# Fitting an antibody to the N-terminal domain of Rho

A surface crowded with lysine, arginine and glutamate is awkward to bind. Water already accommodates those charges, and an antibody side chain that attracts one may repel its neighbor. That is the problem posed by this largely helical site on the N-terminal domain of Rho termination factor. All structures and outcomes here are computed predictions, not laboratory measurements.

Target sequence: MKARVKIAFQDLKERAFRNAGSSFELTPERFKEINNAGYGVLVEEIKEEKKSSEVNKISMDDLKKMRKDDLISHANSLKIKVSEEDTKAEIIEKILGA

Starting antibody Fv: VH: QVQLVQSGAEVKKPGSSVKVSCKASGYNFTKYLLHWVRQAPGQGLEWIGWILASRNFAEYNEKFKGKATITADESTNTAYMELSSLRSEDTAVYYCAREENDSEFQYWGQGTLVTVSS VL: DIQMTQSPSTLSASVGDRVTITCRSSQSDSSSDSSKEMEWYQQKPGKAPKLLIYKASKLQSGVPARFSGSGSGTEFTLTISSLQPDDFATYYCFQEYRYPYTFGQGTKVEVK

Structure prediction before any mutation:
Amino acid sequence: MKARVKIAFQDLKERAFRNAGSSFELTPERFKEINNAGYGVLVEEIKEEKKSSEVNKISMDDLKKMRKDDLISHANSLKIKVSEEDTKAEIIEKILGA
Amino acid sequence: QVQLVQSGAEVKKPGSSVKVSCKASGYNFTKYLLHWVRQAPGQGLEWIGWILASRNFAEYNEKFKGKATITADESTNTAYMELSSLRSEDTAVYYCAREENDSEFQYWGQGTLVTVSS
Amino acid sequence: DIQMTQSPSTLSASVGDRVTITCRSSQSDSSSDSSKEMEWYQQKPGKAPKLLIYKASKLQSGVPARFSGSGSGTEFTLTISSLQPDDFATYYCFQEYRYPYTFGQGTKVEVK
Repeated sequence: MKARVKIAFQDLKERAFRNAGSSFELTPERFKEINNAGYGVLVEEIKEEKKSSEVNKISMDDLKKMRKDDLISHANSLKIKVSEEDTKAEIIEKILGA
Repeated sequence: QVQLVQSGAEVKKPGSSVKVSCKASGYNFTKYLLHWVRQAPGQGLEWIGWILASRNFAEYNEKFKGKATITADESTNTAYMELSSLRSEDTAVYYCAREENDSEFQYWGQGTLVTVSS
Repeated sequence: DIQMTQSPSTLSASVGDRVTITCRSSQSDSSSDSSKEMEWYQQKPGKAPKLLIYKASKLQSGVPARFSGSGSGTEFTLTISSLQPDDFATYYCFQEYRYPYTFGQGTKVEVK
């Protein structure tokens, strides 16, 4: 199954850091383990793509922590034209100026 | 051509502060993130943070929050990094470096040696 | 923090040797291809670092073709196909897929 990370966490079992908003393959048993570890619901199952309204409004502090690929994805979700030829600074400026 | 020219070497006492400058030329200062990176003597490289000059909008490595303050002056195309409450462990060469489309440190300043000694 | 571990820490080599430096990250990025966020830098004493490779495998303009990079996931390599006198230096890998950005500890390539 595939899951989306809601809250960033250290995946000690697979030796990976799971960034918020990322997705990865896992077993249903591992999905339950992650969400039952006592840190709250860290991942959610990917089976529908509707309703992303809160994701479309990223805070300034969250924007500062985005990598270039994430900045491009965020700009696209806001219907702001950006490209891989833009710098991170240019993409940030386009998002903030929108 | 892109140039980053940093201020000269500094010798400081513990507990004082220092402000290192990085004057940019040959490009539009507001269109690229500018980073600060340090290298302690005989050691590797550590990323400190970056600034978006148009907004004085900086992000930091958590290790340097409270130690480093990164600012910029658009009118002079100059970025600054201030280090506060200096300790001997802050002795290092401090570099400014500019991003490019697909890399973080395409262009580098010459480095500024900050020495903290009693 | 992501720890970037380079191997070896010091390498003695002769002109003409094939040199391989490895870089291992303590974690992988599950959201994207981590190779897009790996870079290699060269540094000579008293000088600022110089970009060699970006996106794990792309050669920076002006860098000799004897340099190449490869890898994905948690393991990346820098290769110098035939070492030249200008290549004795310290080499750093660098990751930007998670804050804080981190460098490897460096690999010094020195004359045998």

The prefixes H: and L: mark the antibody's heavy and light chains, and unprefixed residues belong to the target. Numbering runs sequentially along each chain. Each step modifies the incumbent, the best design so far.

## 1. Tyrosine in CDR-L1

The first substitution is tyrosine in place of L:Glu37, which forms a salt bridge with Arg67 but also sits near the negative Asp69.

The design ranks better and becomes the incumbent. Tyrosine lies against both residues and hydrogen bonds to the side chain and backbone of Asp69. Turning repulsion into hydrogen bonding probably outweighs the lost salt bridge.

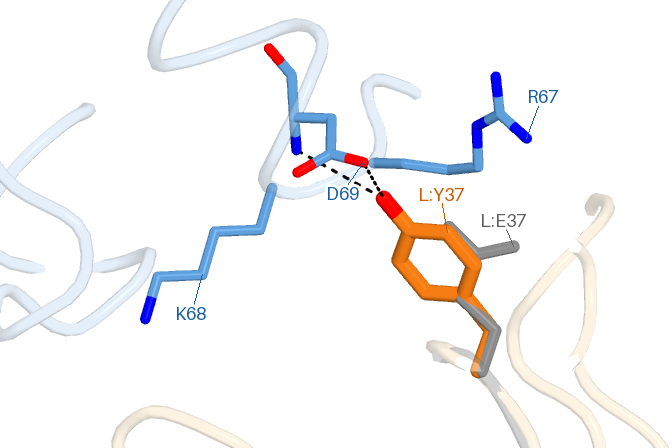
Tyrosine (orange) in place of L:Glu37 (gray, overlaid on the new pose), with target Arg67, Lys68 and Asp69 in blue. Dashes in these pictures mark polar contacts in a single prediction; some don't hold up in repeat predictions, and the text doesn't count them.

## 2. All three heavy-chain loops

This step puts methionine in place of H:Tyr32, tyrosine in place of H:Ser54 and aspartate in place of H:Glu104. The original tyrosine touches Thr87, the serine hydrogen bonds to Glu93, and the glutamate pairs with Lys88.

The combination ranks far worse and yields no reliable pose. Disrupted polar contacts could be responsible, but no single substitution can be blamed.

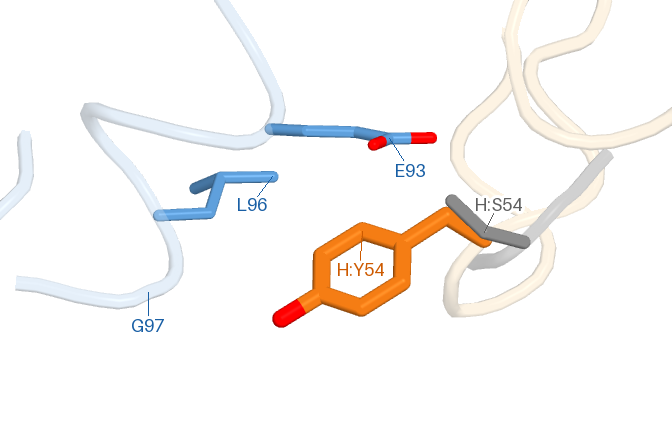
Tyrosine in place of H:Ser54, with target Glu93, Leu96 and Gly97.

## 3. Tyrosine in CDR-H2

Next comes tyrosine in place of H:Leu52, which rests against Ala89 and Ile92 on a target helix.

It ranks far worse. Tyrosine keeps those contacts and hydrogen bonds to Glu93, but H:Ser54 loses its own bond to that glutamate, and H:Phe57 leaves Ile92. The larger ring may crowd its neighbors.

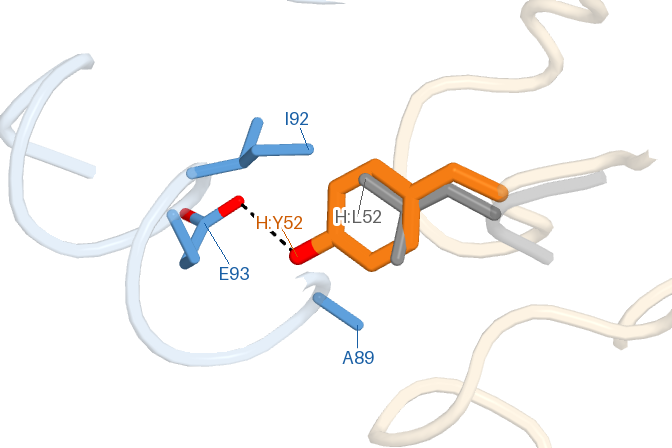
Tyrosine in place of H:Leu52, with target Ala89, Ile92 and Glu93.

## 4. Glutamine in CDR-H2

Glutamine goes in place of H:Phe57, whose ring touches Met60, Lys64 and Ile92.

The ranking is about the same, so phenylalanine stays. Glutamine retains only Met60, while H:Trp50 and H:Leu52 also reach that methionine and H:Lys31 pairs with Glu90. These gains may offset the missing ring.

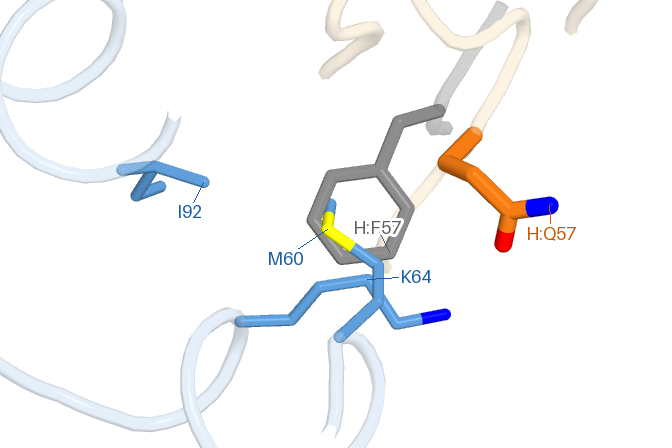
Glutamine in place of H:Phe57, with target Met60, Lys64 and Ile92.

## 5. CDR-H1 and CDR-L1 together

Here arginine goes in place of H:Lys31, serine in place of H:Leu33 and histidine in place of L:Tyr37. The lysine touches Glu90 and makes a backbone hydrogen bond to Thr87, the leucine meets Lys88 and Ala89, and the tyrosine engages Arg67 and Asp69.

This design ranks far worse and cannot be placed on the target with confidence. Smaller side chains at H:33 and L:37 might sacrifice useful contacts, though the effects cannot be separated.

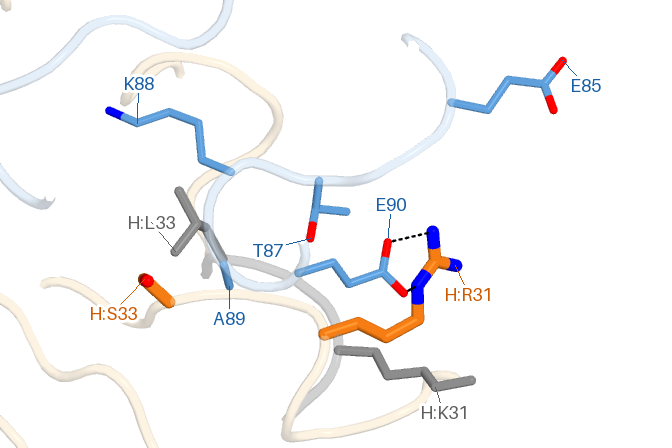
Arginine in place of H:Lys31 and serine in place of H:Leu33, with target Thr87, Lys88, Ala89 and Glu90.

## 6. An isomer in CDR-H1

The substitution is isoleucine in place of H:Leu33, the residue against Lys88 and Ala89.

The result ranks worse. Isoleucine touches the same residues, while H:Phe57 loses Ile92 and H:Arg55 settles against Glu93. Branching nearer the backbone may fit less comfortably, but the contacts offer no clear explanation.

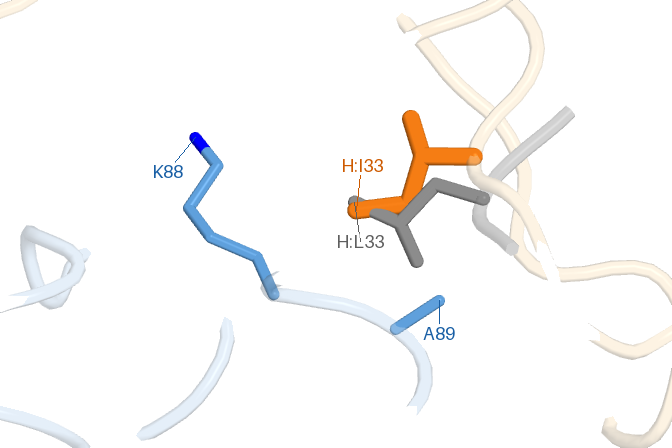
Isoleucine in place of H:Leu33, with target Lys88 and Ala89.

## 7. CDR-H1, CDR-H2 and CDR-L3

This step combines isoleucine in place of H:Tyr32, leucine in place of H:Ser54 and lysine in place of L:Tyr97. The outgoing residues contact Thr87, Glu93 and Arg67, respectively.

Together they rank far worse, with no trustworthy pose to inspect. Leucine cannot supply serine's hydrogen bond, and lysine could bring positive charge beside Arg67, but either explanation is conjecture.

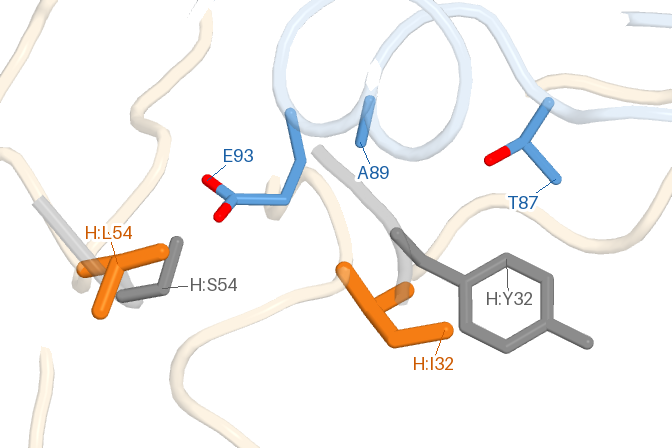
Leucine in place of H:Ser54 and isoleucine in place of H:Tyr32, with target Thr87, Ala89 and Glu93.

## 8. A methyl group in CDR-L1

Threonine goes in place of L:Ser31, which has no consistent target partner.

The design ranks about level, and the incumbent stands. Threonine only grazes Arg15, so its extra methyl probably covers too little surface to matter.

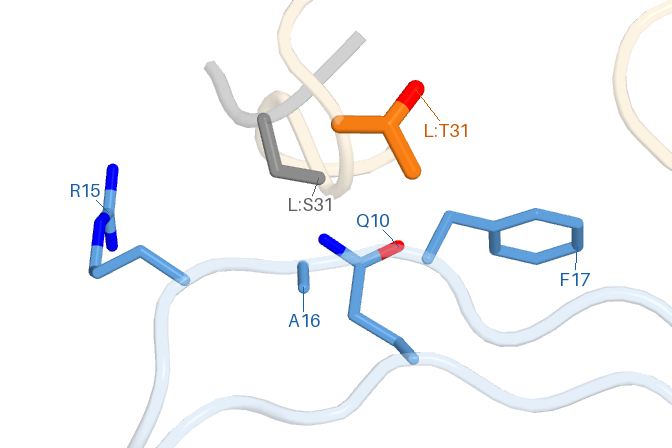
Threonine in place of L:Ser31, with target Gln10, Arg15, Ala16 and Phe17.

## 9. Histidine, serine and aspartate

The substitutions are histidine in place of H:Lys31, serine in place of H:Trp50 and aspartate in place of L:Glu96. The lysine contacts Thr87 and Glu90, the CDR-H2 tryptophan lies against Lys64, and the CDR-L3 glutamate forms a salt bridge with Lys88.

The trio ranks far worse. Histidine preserves the lysine's contacts, but serine makes no lasting contact and aspartate only brushes Arg67 and Lys88. Losing the ring, the salt bridge or both is the likely cost.

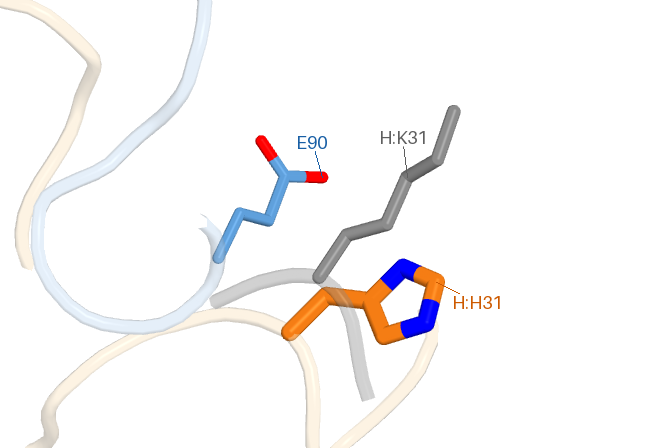
Histidine in place of H:Lys31, with target Glu90.

## 10. Proline in CDR-H3

Now proline goes in place of H:Asn101, which makes a backbone hydrogen bond to Lys68.

This ranks better and is carried forward. The bond survives, and proline's ring meets Glu85 and Thr87 in a target loop, although CDR-H2 loses contact with Ile92. The new packing, perhaps with a stiffer CDR-H3, could explain the gain.

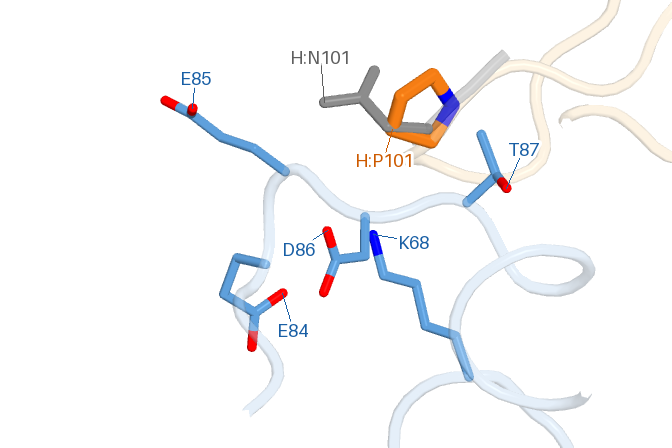
Proline in place of H:Asn101, with target Lys68, Glu85 and Thr87.

## 11. Conservative heavy-chain substitutions

This step puts isoleucine in place of H:Leu34, aspartate in place of H:Glu59 and threonine in place of H:Ser103, one in each heavy-chain CDR. The leucine has no regular target contact, the glutamate rests against Lys64, and the serine just reaches Lys88.

The set ranks better, and all three join the incumbent. Isoleucine still lacks a partner, aspartate keeps Lys64, and threonine lies against Lys88 as H:Leu33 lets go of it. Threonine's methyl may help, but the credit belongs to the group.

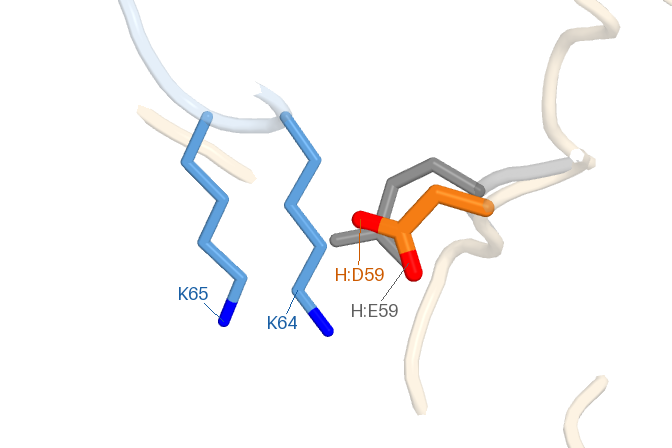
Aspartate in place of H:Glu59, with the old binder overlaid on the new pose beside target Lys64 and Lys65.

## 12. Serine in CDR-L3

Serine goes in place of L:Tyr97, which now makes a backbone hydrogen bond to Arg67.

The ranking hardly moves, and tyrosine is retained. Serine also hydrogen bonds to Arg67, suggesting that the ring is dispensable here.

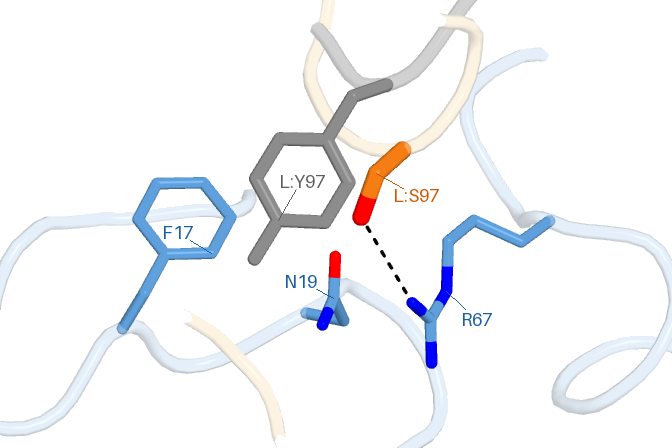
Serine in place of L:Tyr97, with target Phe17, Asn19 and Arg67.

## 13. A charge in CDR-L1

Next is aspartate in place of L:Ser30, which skims Gln10.

It ranks about even with the incumbent and is not adopted. Aspartate finds no stable partner, so its charge probably remains in water.

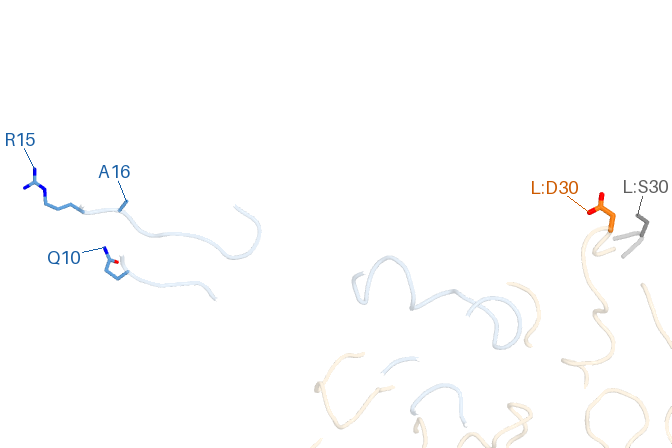
Aspartate in place of L:Ser30, with target Gln10, Arg15 and Ala16.

## 14. Charges in CDR-H2 and CDR-H3

Glutamate goes in place of H:Trp50, tyrosine in place of H:Asp59 and asparagine in place of H:Asp102. The tryptophan touches Met60 and Lys64, H:Asp59 also meets Lys64, and H:Asp102 sits near the similarly charged Glu84.

The combination ranks far worse. Glutamate forms a salt bridge with Lys64, tyrosine contacts Lys64 and Lys65, and asparagine grazes Lys68, but both H:50 and H:Leu52 lose Met60. As in step 9, removing tryptophan is a plausible but unisolated cause.

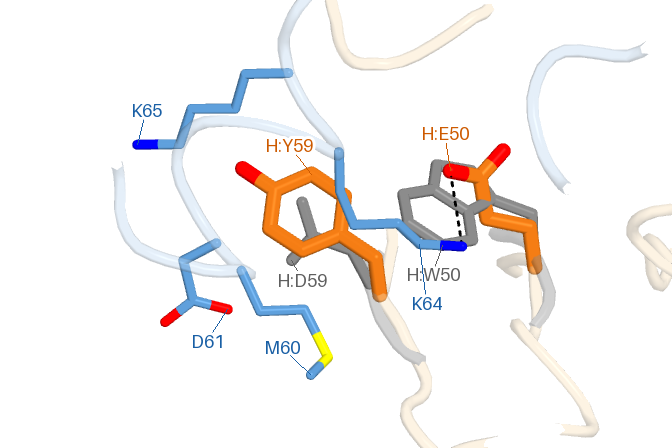
Tyrosine in place of H:Asp59 and glutamate in place of H:Trp50, with target Met60, Asp61, Lys64 and Lys65.

## 15. A longer acid in CDR-H3

Glutamate goes in place of H:Asp102, the acid near Glu84.

The ranking is essentially unchanged, and aspartate stays. Glutamate also sits close to Glu84, presumably leaving any repulsion intact.

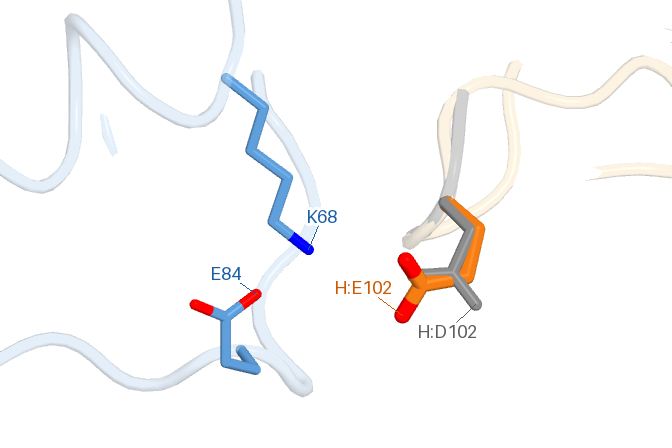
Glutamate in place of H:Asp102, with target Lys68 and Glu84.

## What this target wants

The best design is the incumbent from step 11, which ranks far better than the start and has a confidently predicted interface. It carries L:Tyr37, H:Ile34, H:Asp59, H:Pro101 and H:Thr103.

Final sequence: VH: QVQLVQSGAEVKKPGSSVKVSCKASGYNFTKYLIHWVRQAPGQGLEWIGWILASRNFADYNEKFKGKATITADESTNTAYMELSSLRSEDTAVYYCAREEPDTEFQYWGQGTLVTVSS VL: DIQMTQSPSTLSASVGDRVTITCRSSQSDSSSDSSKYMEWYQQKPGKAPKLLIYKASKLQSGVPARFSGSGSGTEFTLTISSLQPDDFATYYCFQEYRYPYTFGQGTKVEVK

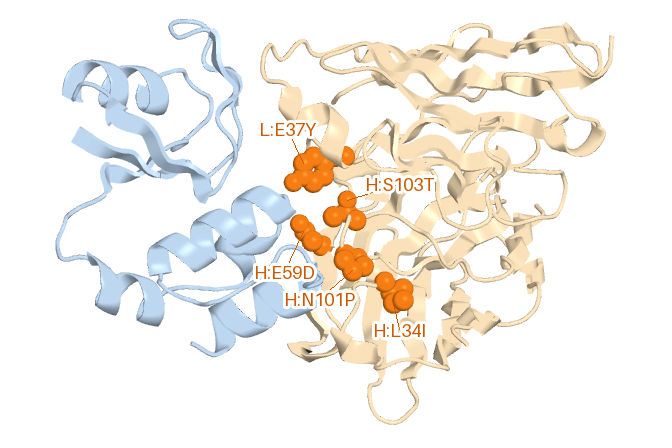
The final complex, with the target pale blue, the binder pale orange and side chains that differ from the start as orange spheres.

The predictions most clearly favor tyrosine at L:37, where a neutral ring can lie against Arg67 and hydrogen bond to Asp69, and proline at H:101, against the loop containing Thr87. The conservative substitutions at H:34, H:59 and H:103 are favored as a set.

Around Ala89, shape appears to matter: leucine is preferred to isoleucine at H:33 and strongly preferred to tyrosine at H:52. With less certainty, because the evidence comes from combined substitutions, the predictions favor keeping H:Trp50 against Met60 and Lys64, H:Tyr32 against Thr87, a small hydrogen bond donor at H:54 for Glu93, and full-length glutamates at H:104 and L:96.

The tested substitutions at H:57, H:102, L:30, L:31 and L:97 make little difference. What the predictions discourage is adding bulk beside the helix carrying Ala89 and Glu93, or assuming that a new salt bridge will pay for a lost tryptophan.